# Nanobody mutations at the interface with ribosomal protein eL20

The target was large ribosomal subunit protein eL20 from Methanomethylophilaceae.

Target sequence: MKAFRITGTYANPRKRQDFSIEMSGIDEVAVREKALSTLGSKHKLKRREIEIESIVEVPRDQVQSHVVQYEIGE

Starting nanobody, numbered sequentially along the chain: QVQLQESGGGLVQAGDSLRLSCAASGRTDSDYSFGWFRQAPGKEREFVAGIVILYVLTHYADFVKGRFTISRDNVKNTVYLQMNSLKPEDTAVYYCAAVRGTDLADEEGEFAYWGQGTQVTVSS

Predicted starting complex, target first:
């Protein structure tokens, strides 16, 4: 389980906004799907409204989210 | 129950950088979201940037265009707005806001707690 930071944009009905979120996953493919599902379910964004621009692994000591810290084995 | 205090505003020149701070008192742990708004004279208050603490989910208004960065210091319970490449159009009173929840919030009415604001003036 590794930590990633996913960065991209999403469509607000009238304006497009940049976003960045921390997620845990096995690899980039898994974390991409997890980020899309989380943004869609918790933040009411459809997948077609979300554009992912980068996915970067985050070193364990730089993870800020307590949920991600727990998920990667703390 | 949550009190917010902005600081770091001032008079700067175009192209300069400035860092605003929002100190939160009370319990604003992982289930809170914060936002920065701004209001120029004669204009409506507008969203600048927000952070959902639980996921470190940050989001920005389109006009920011990568110039501003919102962040949080977990230890100090302080939210920052780093403003780079400032323009005269960024002149406004900047407000910090907070609400309990993990939804994306980018509208005034979604926030429950507000600071008093800090003036940022950018001269050409």
């Amino acid at each position: 389980m590794k930590a990633f930071r996913i960065t991209g944009t999403y469509a607000n009905p009238r304006k497009r906004q940049d976003f960045s979120i921390e997620m845990s996953g096995i690899d980039e493919v898994a974390v991409r799907e997890k980020a899309l599902s989380t943004l869609g379910s918790k933040h009411k964004l459809k997948r077609r409204e979300i554009e992912i621009e980068s996915i970067v692994e985050v070193p364990r000591d730089q993870v800020q989210s307590h949920v991600v810290q727990y998920e990667i084995g703390e | 129950q949550v009190q917010l205090q902005e600081s770091g505003g001032g008079l700067v020149q175009a192209g300069d950088s400035l860092r605003l701070s929002c100190a939160a008192s009370g319990r604003t742990d992982s289930d809170y979201s914060f936002g920065w708004f701004r209001q120029a004279p004669g204009k409506e208050r507008e969203f600048v940037a927000g952070i959902v603490i639980l996921y470190v989910l940050t989001h920005y208004a389109d006009f920011v265009k990568g110039r501003f960065t919102i962040s949080r210091d977990n230890v100090k319970n302080t939210v920052y707005l780093q403003m780079n490449s400032l323009k005269p159009e960024d002149t406004a009173v900047y407000y910090c806001a907070a609400v309990r929840g993990t939804d994306l919030a980018d509208e005034e009415g979604e926030f429950a707690y507000w600071g008093q604001g800090t003036q940022v003036t950018v001269s050409s």

Each effect reported here was derived from a model of the complex, so structures and outcomes alike were computed rather than measured.

## CDR2 positions 54 to 56

The first mutant, p.Val56Trp, increased predicted affinity and became the running best. The starting nanobody could not be placed reliably on the target, whereas the new tryptophan lay against target Glu22, in a strand, and Gln64, in a loop. Its broad indole ring probably covered a surface that valine was too short to span.

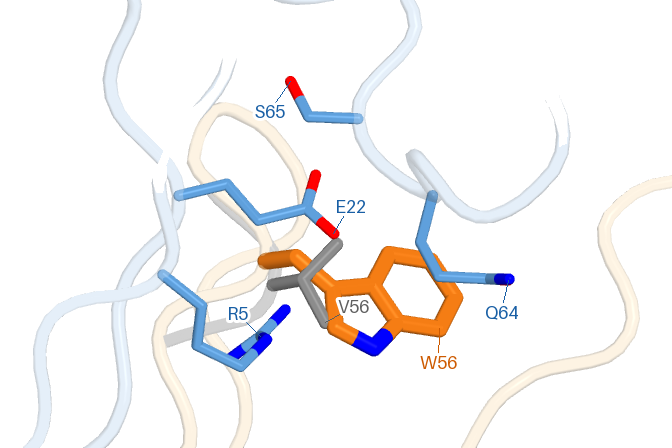
Binder p.Val56Trp with target Glu22, Gln64 and Ser65; close-ups show the old side chain in gray, the new in orange and target residues in blue. The close-ups each come from a single predicted structure, whose polar contacts are dashed; the text follows the consensus of the predictions, so the two can differ.

With p.Tyr55Gly, predicted affinity decreased sharply. The tyrosine had contacted target Ile21, Met23 and Thr38 while forming a backbone hydrogen bond with Glu22. The glycine mutant had no dependable binding mode, plausibly because it lost that packing and made the loop more flexible.

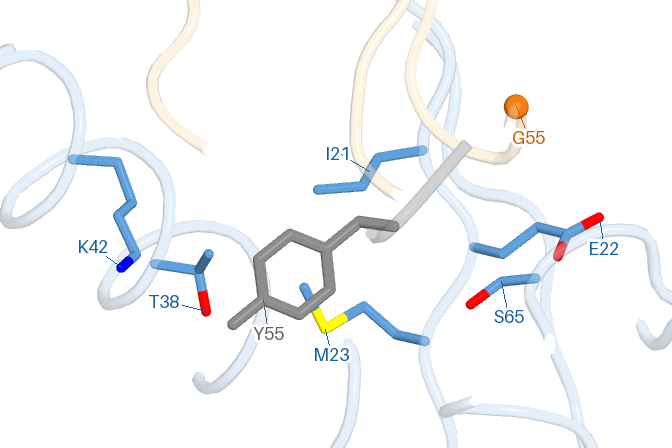
Binder p.Tyr55Gly, laid onto the earlier design's pose, with target Ile21, Glu22, Met23 and Thr38.

The neighbouring p.Trp56Gly was predicted to be strongly deleterious. Without the ring that had covered target Glu22 and Gln64, the complex again became uncertain, supporting the need for a substantial side chain here.

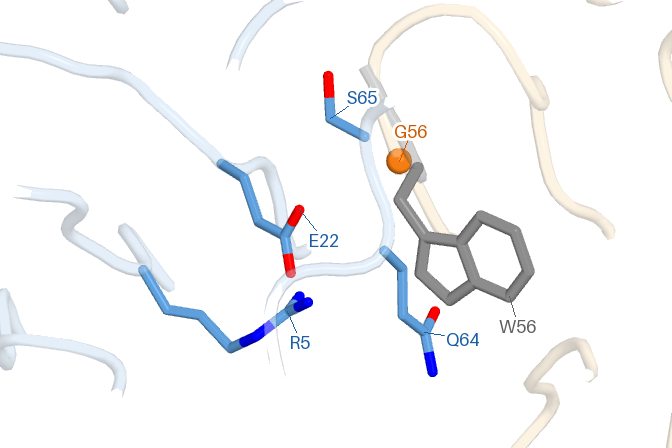
Binder p.Trp56Gly with target Glu22, Gln64 and Ser65.

Predicted affinity decreased in p.Tyr55Asp/p.Leu104Met. Asp55 kept target Ile21 and the Glu22 backbone bond and gained a hydrogen bond to His43, but lost Met23 and Thr38. In CDR3, Met104 added target Leu45 to the Tyr10 and His43 contacts of leucine, while losing its backbone bond to His43. A carboxylate probably suited the nonpolar patch at position 55 poorly, although either mutation could have contributed.

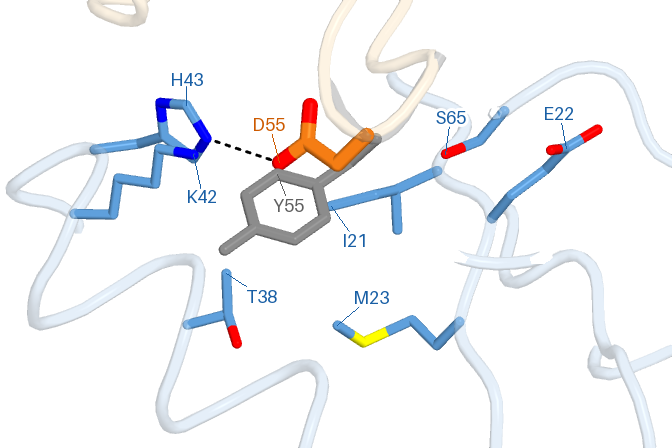
Binder p.Tyr55Asp with target Ile21, Met23, Thr38 and His43.

For p.Trp56Leu/p.Asp106Gly, the decrease in predicted affinity was large, and no reliable complex emerged. The mutant removed both the indole over target Glu22 and Gln64 and a CDR3 aspartate that had hydrogen-bonded to target Asn12 and Gln17. The costs of the two losses could not be separated.

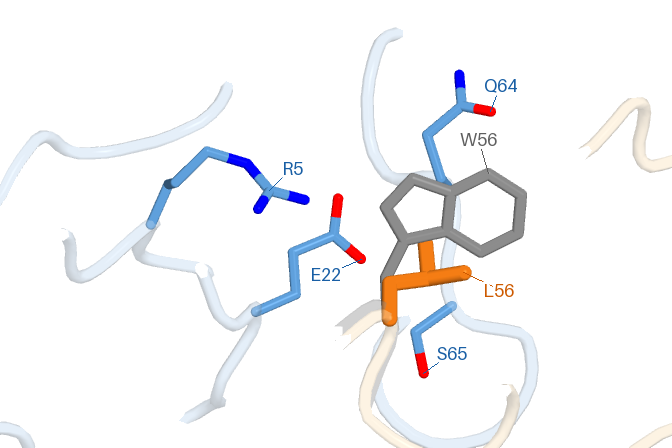
Binder p.Trp56Leu with target Glu22, Gln64 and Ser65.

The pair p.Leu54Ala/p.Trp56Arg was predicted to be deleterious. Leu54 had rested on Val67, in a target helix, with its backbone bonded to target Ser65. Alanine offered less nonpolar surface, and arginine exchanged the ring beside target Glu22 for a flexible positive charge. The mutant's placement was too uncertain to establish any compensating salt bridge.

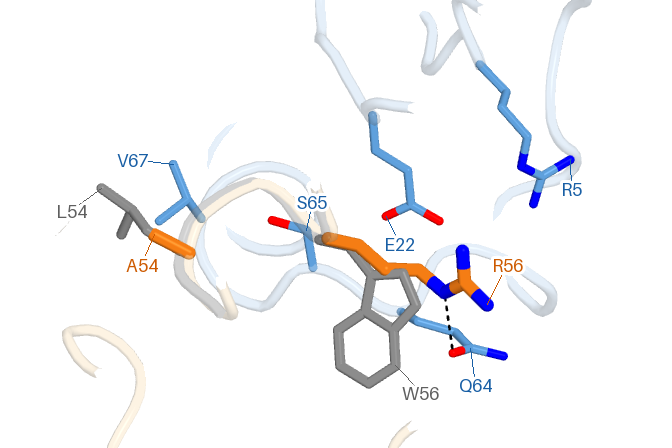
Binder p.Leu54Ala/p.Trp56Arg with target Glu22, Gln64, Ser65 and Val67.

Predicted affinity was essentially unchanged by p.Tyr55His/p.Trp56Met, and the running best was retained. His55 preserved target Ile21, Met23 and the Glu22 backbone bond, though not Thr38, while Met56 reached target Ser65 as well as Glu22 and Gln64. Elsewhere, binder Asn74 and Thr102 gained hydrogen bonds as Leu54 and Leu104 lost theirs. A smaller aromatic ring and a long, pliable side chain thus appeared adequate together.

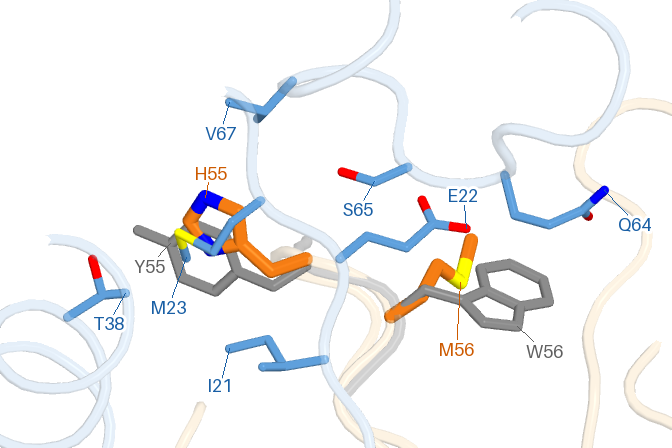
Binder p.Tyr55His/p.Trp56Met with target Ile21, Glu22, Met23, Gln64 and Ser65.

The single mutation p.Tyr55Leu decreased predicted affinity. Leucine maintained target Ile21 and the Glu22 backbone bond but fell short of Met23 and Thr38. Hydrophobicity alone was apparently insufficient without the reach and flat shape of a ring.

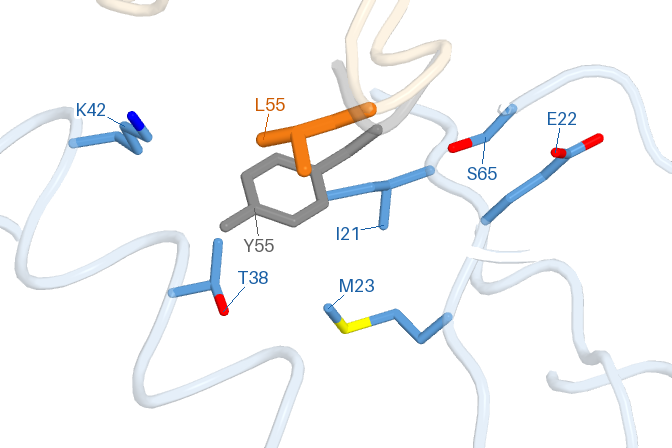
Binder p.Tyr55Leu with target Ile21, Glu22, Met23 and Thr38.

## CDR2 along the target strand

The mutant p.Tyr55Ile/p.Thr58Phe was predicted to be deleterious. Ile55 retained only target Ile21, losing even the Glu22 backbone bond. Phe58 kept the backbone pairing of threonine with target Ser20 and added side-chain contact there, but binder Leu57 came away from target Phe19 and Leu39. The pair may have disturbed the fit of CDR2 along the strand.

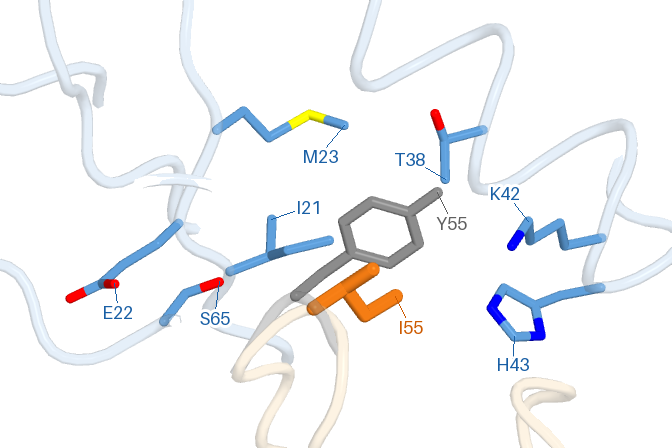
Binder p.Tyr55Ile with target Ile21, Glu22, Met23 and Thr38.

A steep decrease in predicted affinity followed p.Leu54His/p.Tyr55Ser, which the model could not position with confidence. Polar residues replaced both the leucine against target Val67 and the ring against Ile21, Met23 and Thr38, probably leaving this largely nonpolar surface poorly covered.

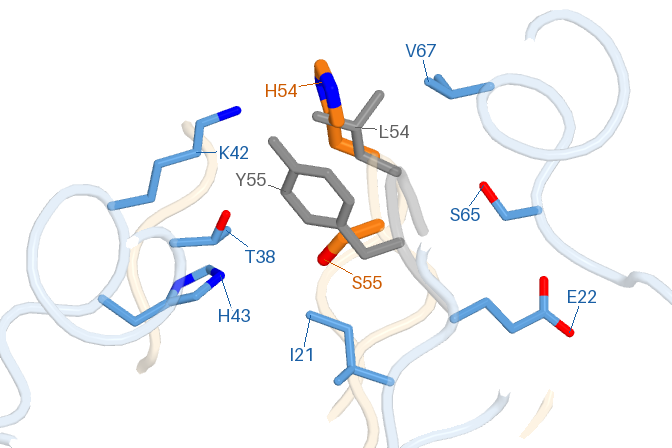
Binder p.Leu54His/p.Tyr55Ser with target Ile21, Thr38 and Val67.

The combination p.Leu57Val/p.Thr58His was predicted to be highly deleterious and left the binding mode unresolved. Leu57 had nestled among target Phe19, Ile21 and Leu39, which the shorter valine may have struggled to reach. Thr58 had bonded to target Ser20 through its backbone, and the separate effect of histidine there remained unknown.

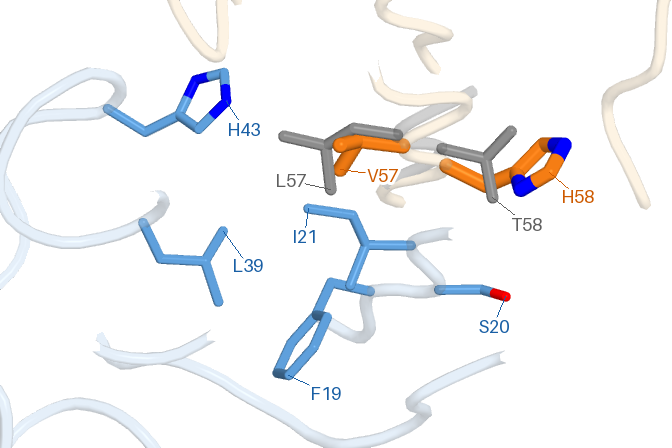
Binder p.Leu57Val/p.Thr58His with target Phe19, Ser20, Ile21 and Leu39.

## CDR3 and the flanks of CDR2

The mutant p.Leu54Ile/p.Asp103Val was predicted to be neutral and was not carried forward. Isoleucine, similar to leucine in size and character, reproduced the contact with target Val67 and the backbone bond to Ser65. Position 103 merely grazed the target, at Lys42 before and His43 afterwards, which may explain why its charge seemed dispensable.

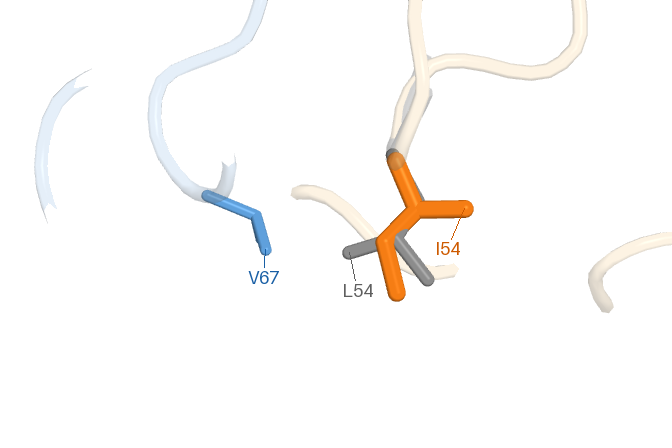
Binder p.Leu54Ile with target Val67.

Predicted affinity held about level with p.Thr58Leu/p.Asp106His, leaving the running best in place. Leu58 preserved the backbone pairing with target Ser20, a bond that did not require threonine's hydroxyl. His106 kept a hydrogen bond to target Asn12 but lost Gln17, while binder Tyr60 gained contact with target Asp18.

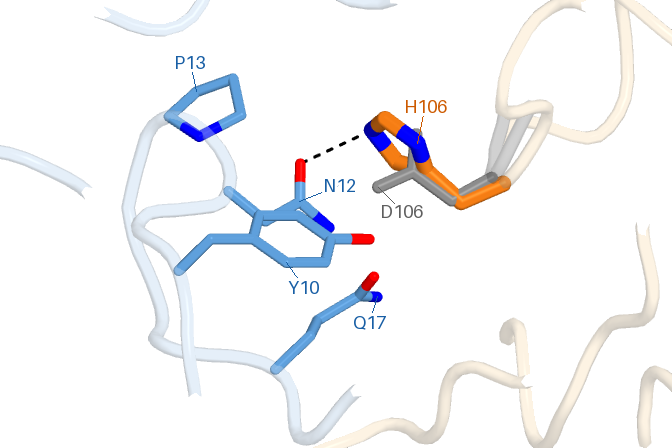
Binder p.Asp106His with target Asn12 and Gln17.

With p.Val99Arg/p.Leu104Arg, predicted affinity increased greatly, and this mutant became the running best. Position 99 had no persistent target contact before or after. Arg104 kept the contacts of leucine with target Tyr10 and His43, including the backbone bond, then added Leu45 and hydrogen bonds to Asn12 and the His43 backbone. Its long stem and polar tip appeared to suit this mixed surface, although an indirect contribution from Arg99 could not be excluded. Elsewhere, binder Tyr55 gained target Val67 and Val68 and Trp56 gained Ser65, while Leu57 lost Leu39 and Asp106 lost its bond to Asn12.

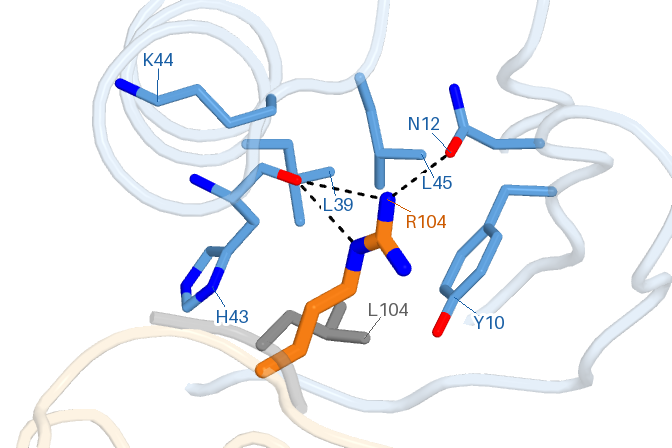
Binder p.Leu104Arg with target Tyr10, Asn12, His43 and Leu45.

## The nonpolar side chains of CDR2

Against this new running best, p.Tyr55Met was predicted to be strongly deleterious. Methionine retained target Ile21, Met23 and the Glu22 backbone bond but relinquished Val67 and Val68. Farther along, binder Tyr60, Asp62 and Asp106 lost contacts with target Asp18, Arg16 and Lys15, respectively. The rigid ring may therefore have helped to seat the whole nanobody.

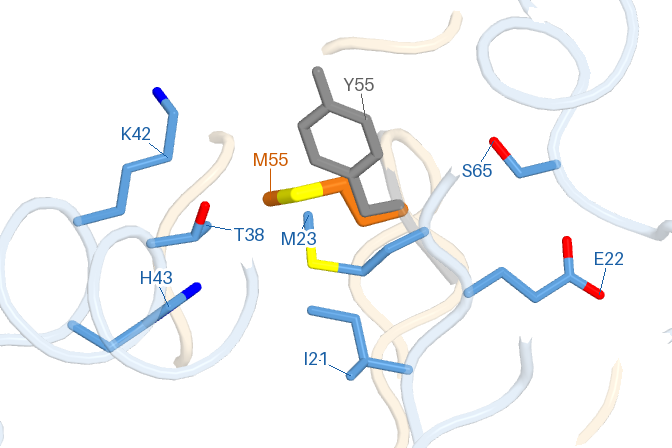
Binder p.Tyr55Met with target Ile21, Glu22 and Met23.

Predicted affinity decreased markedly in p.Ile53Lys/p.Thr58Ser, for which no trustworthy complex was obtained. Ile53 had only brushed target Ser65, and Thr58 had bound Ser20 through its backbone, so the contacts did not explain the result. An altered CDR2 conformation was one possibility.

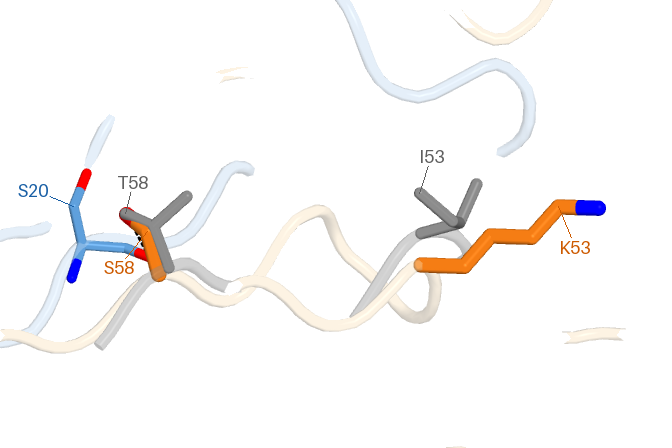
Binder p.Ile53Lys/p.Thr58Ser with target Ser20.

The mutation p.Leu54Tyr brought a large decrease in predicted affinity. Tyr54 kept target Val67 and the Ser65 backbone bond but lost Lys42. Neighbouring binder Tyr55 exchanged target Val67 and Val68 for Lys42 and His43, and binder Asp62 lost its backbone bond to target Arg16. The added bulk seemed to displace the adjacent ring.

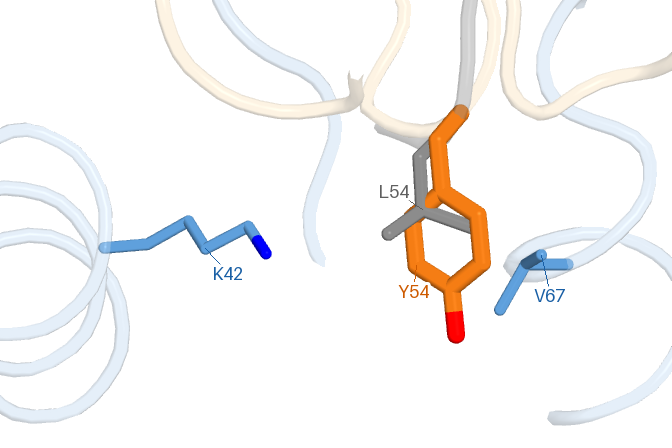
Binder p.Leu54Tyr with target Lys42 and Val67.

The mutant p.Leu57Tyr was predicted to be severely deleterious, and its position on the target was uncertain. Leucine had fitted between target Phe19 and Ile21 of the strand and His43 of a helix, a space probably too confined for a rigid phenol ring.

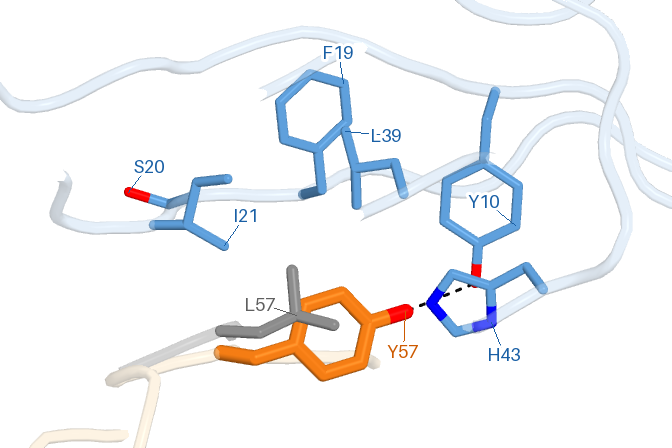
Binder p.Leu57Tyr with target Phe19, Ile21 and His43.

## The interface as a whole

The best design overall carried p.Val56Trp/p.Val99Arg/p.Leu104Arg, with a confidently modelled interface and a predicted affinity far above that of the starting nanobody.

Final sequence: QVQLQESGGGLVQAGDSLRLSCAASGRTDSDYSFGWFRQAPGKEREFVAGIVILYWLTHYADFVKGRFTISRDNVKNTVYLQMNSLKPEDTAVYYCAARRGTDRADEEGEFAYWGQGTQVTVSS

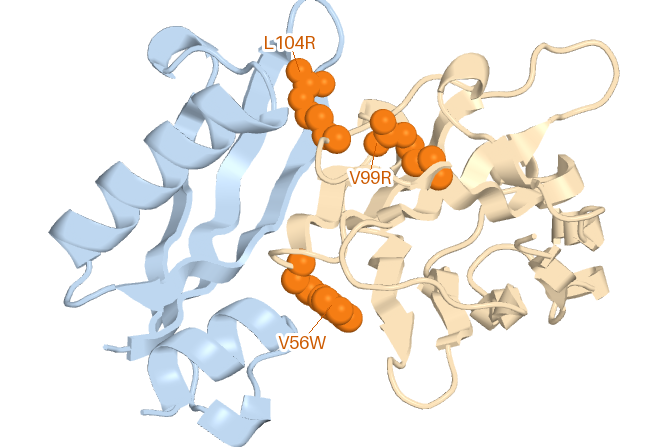
The whole final complex, with the target in pale blue, the binder in pale orange and side chains that differ from the start as orange spheres.

The predictions favored a binder that ran along the target strand, with Tyr55, Thr58, Tyr60 and Asp62 forming backbone bonds to target Glu22, Ser20, Asp18 and Arg16. Four CDR2 side chains carried much of the packing. Position 54 suited leucine or isoleucine against target Val67. Position 55 called for an aromatic ring, preferably tyrosine, across target Ile21, Met23, Val67 and Val68. Position 56 suited tryptophan over target Glu22, Gln64 and Ser65, with methionine tolerated alongside His55. At position 57, only leucine was supported.

In CDR3, the predictions favored an arginine at 104, tested together with Arg99, that both packed and donated hydrogen bonds near target Tyr10, Asn12 and His43. Binder Asp106 and Glu107 formed salt bridges with target Lys15, although the need for those charges was not established. The changes to avoid were non-aromatic residues at 55, small residues at 56, tyrosine at 54 or 57, and probably any shortening of Leu54 or Leu57.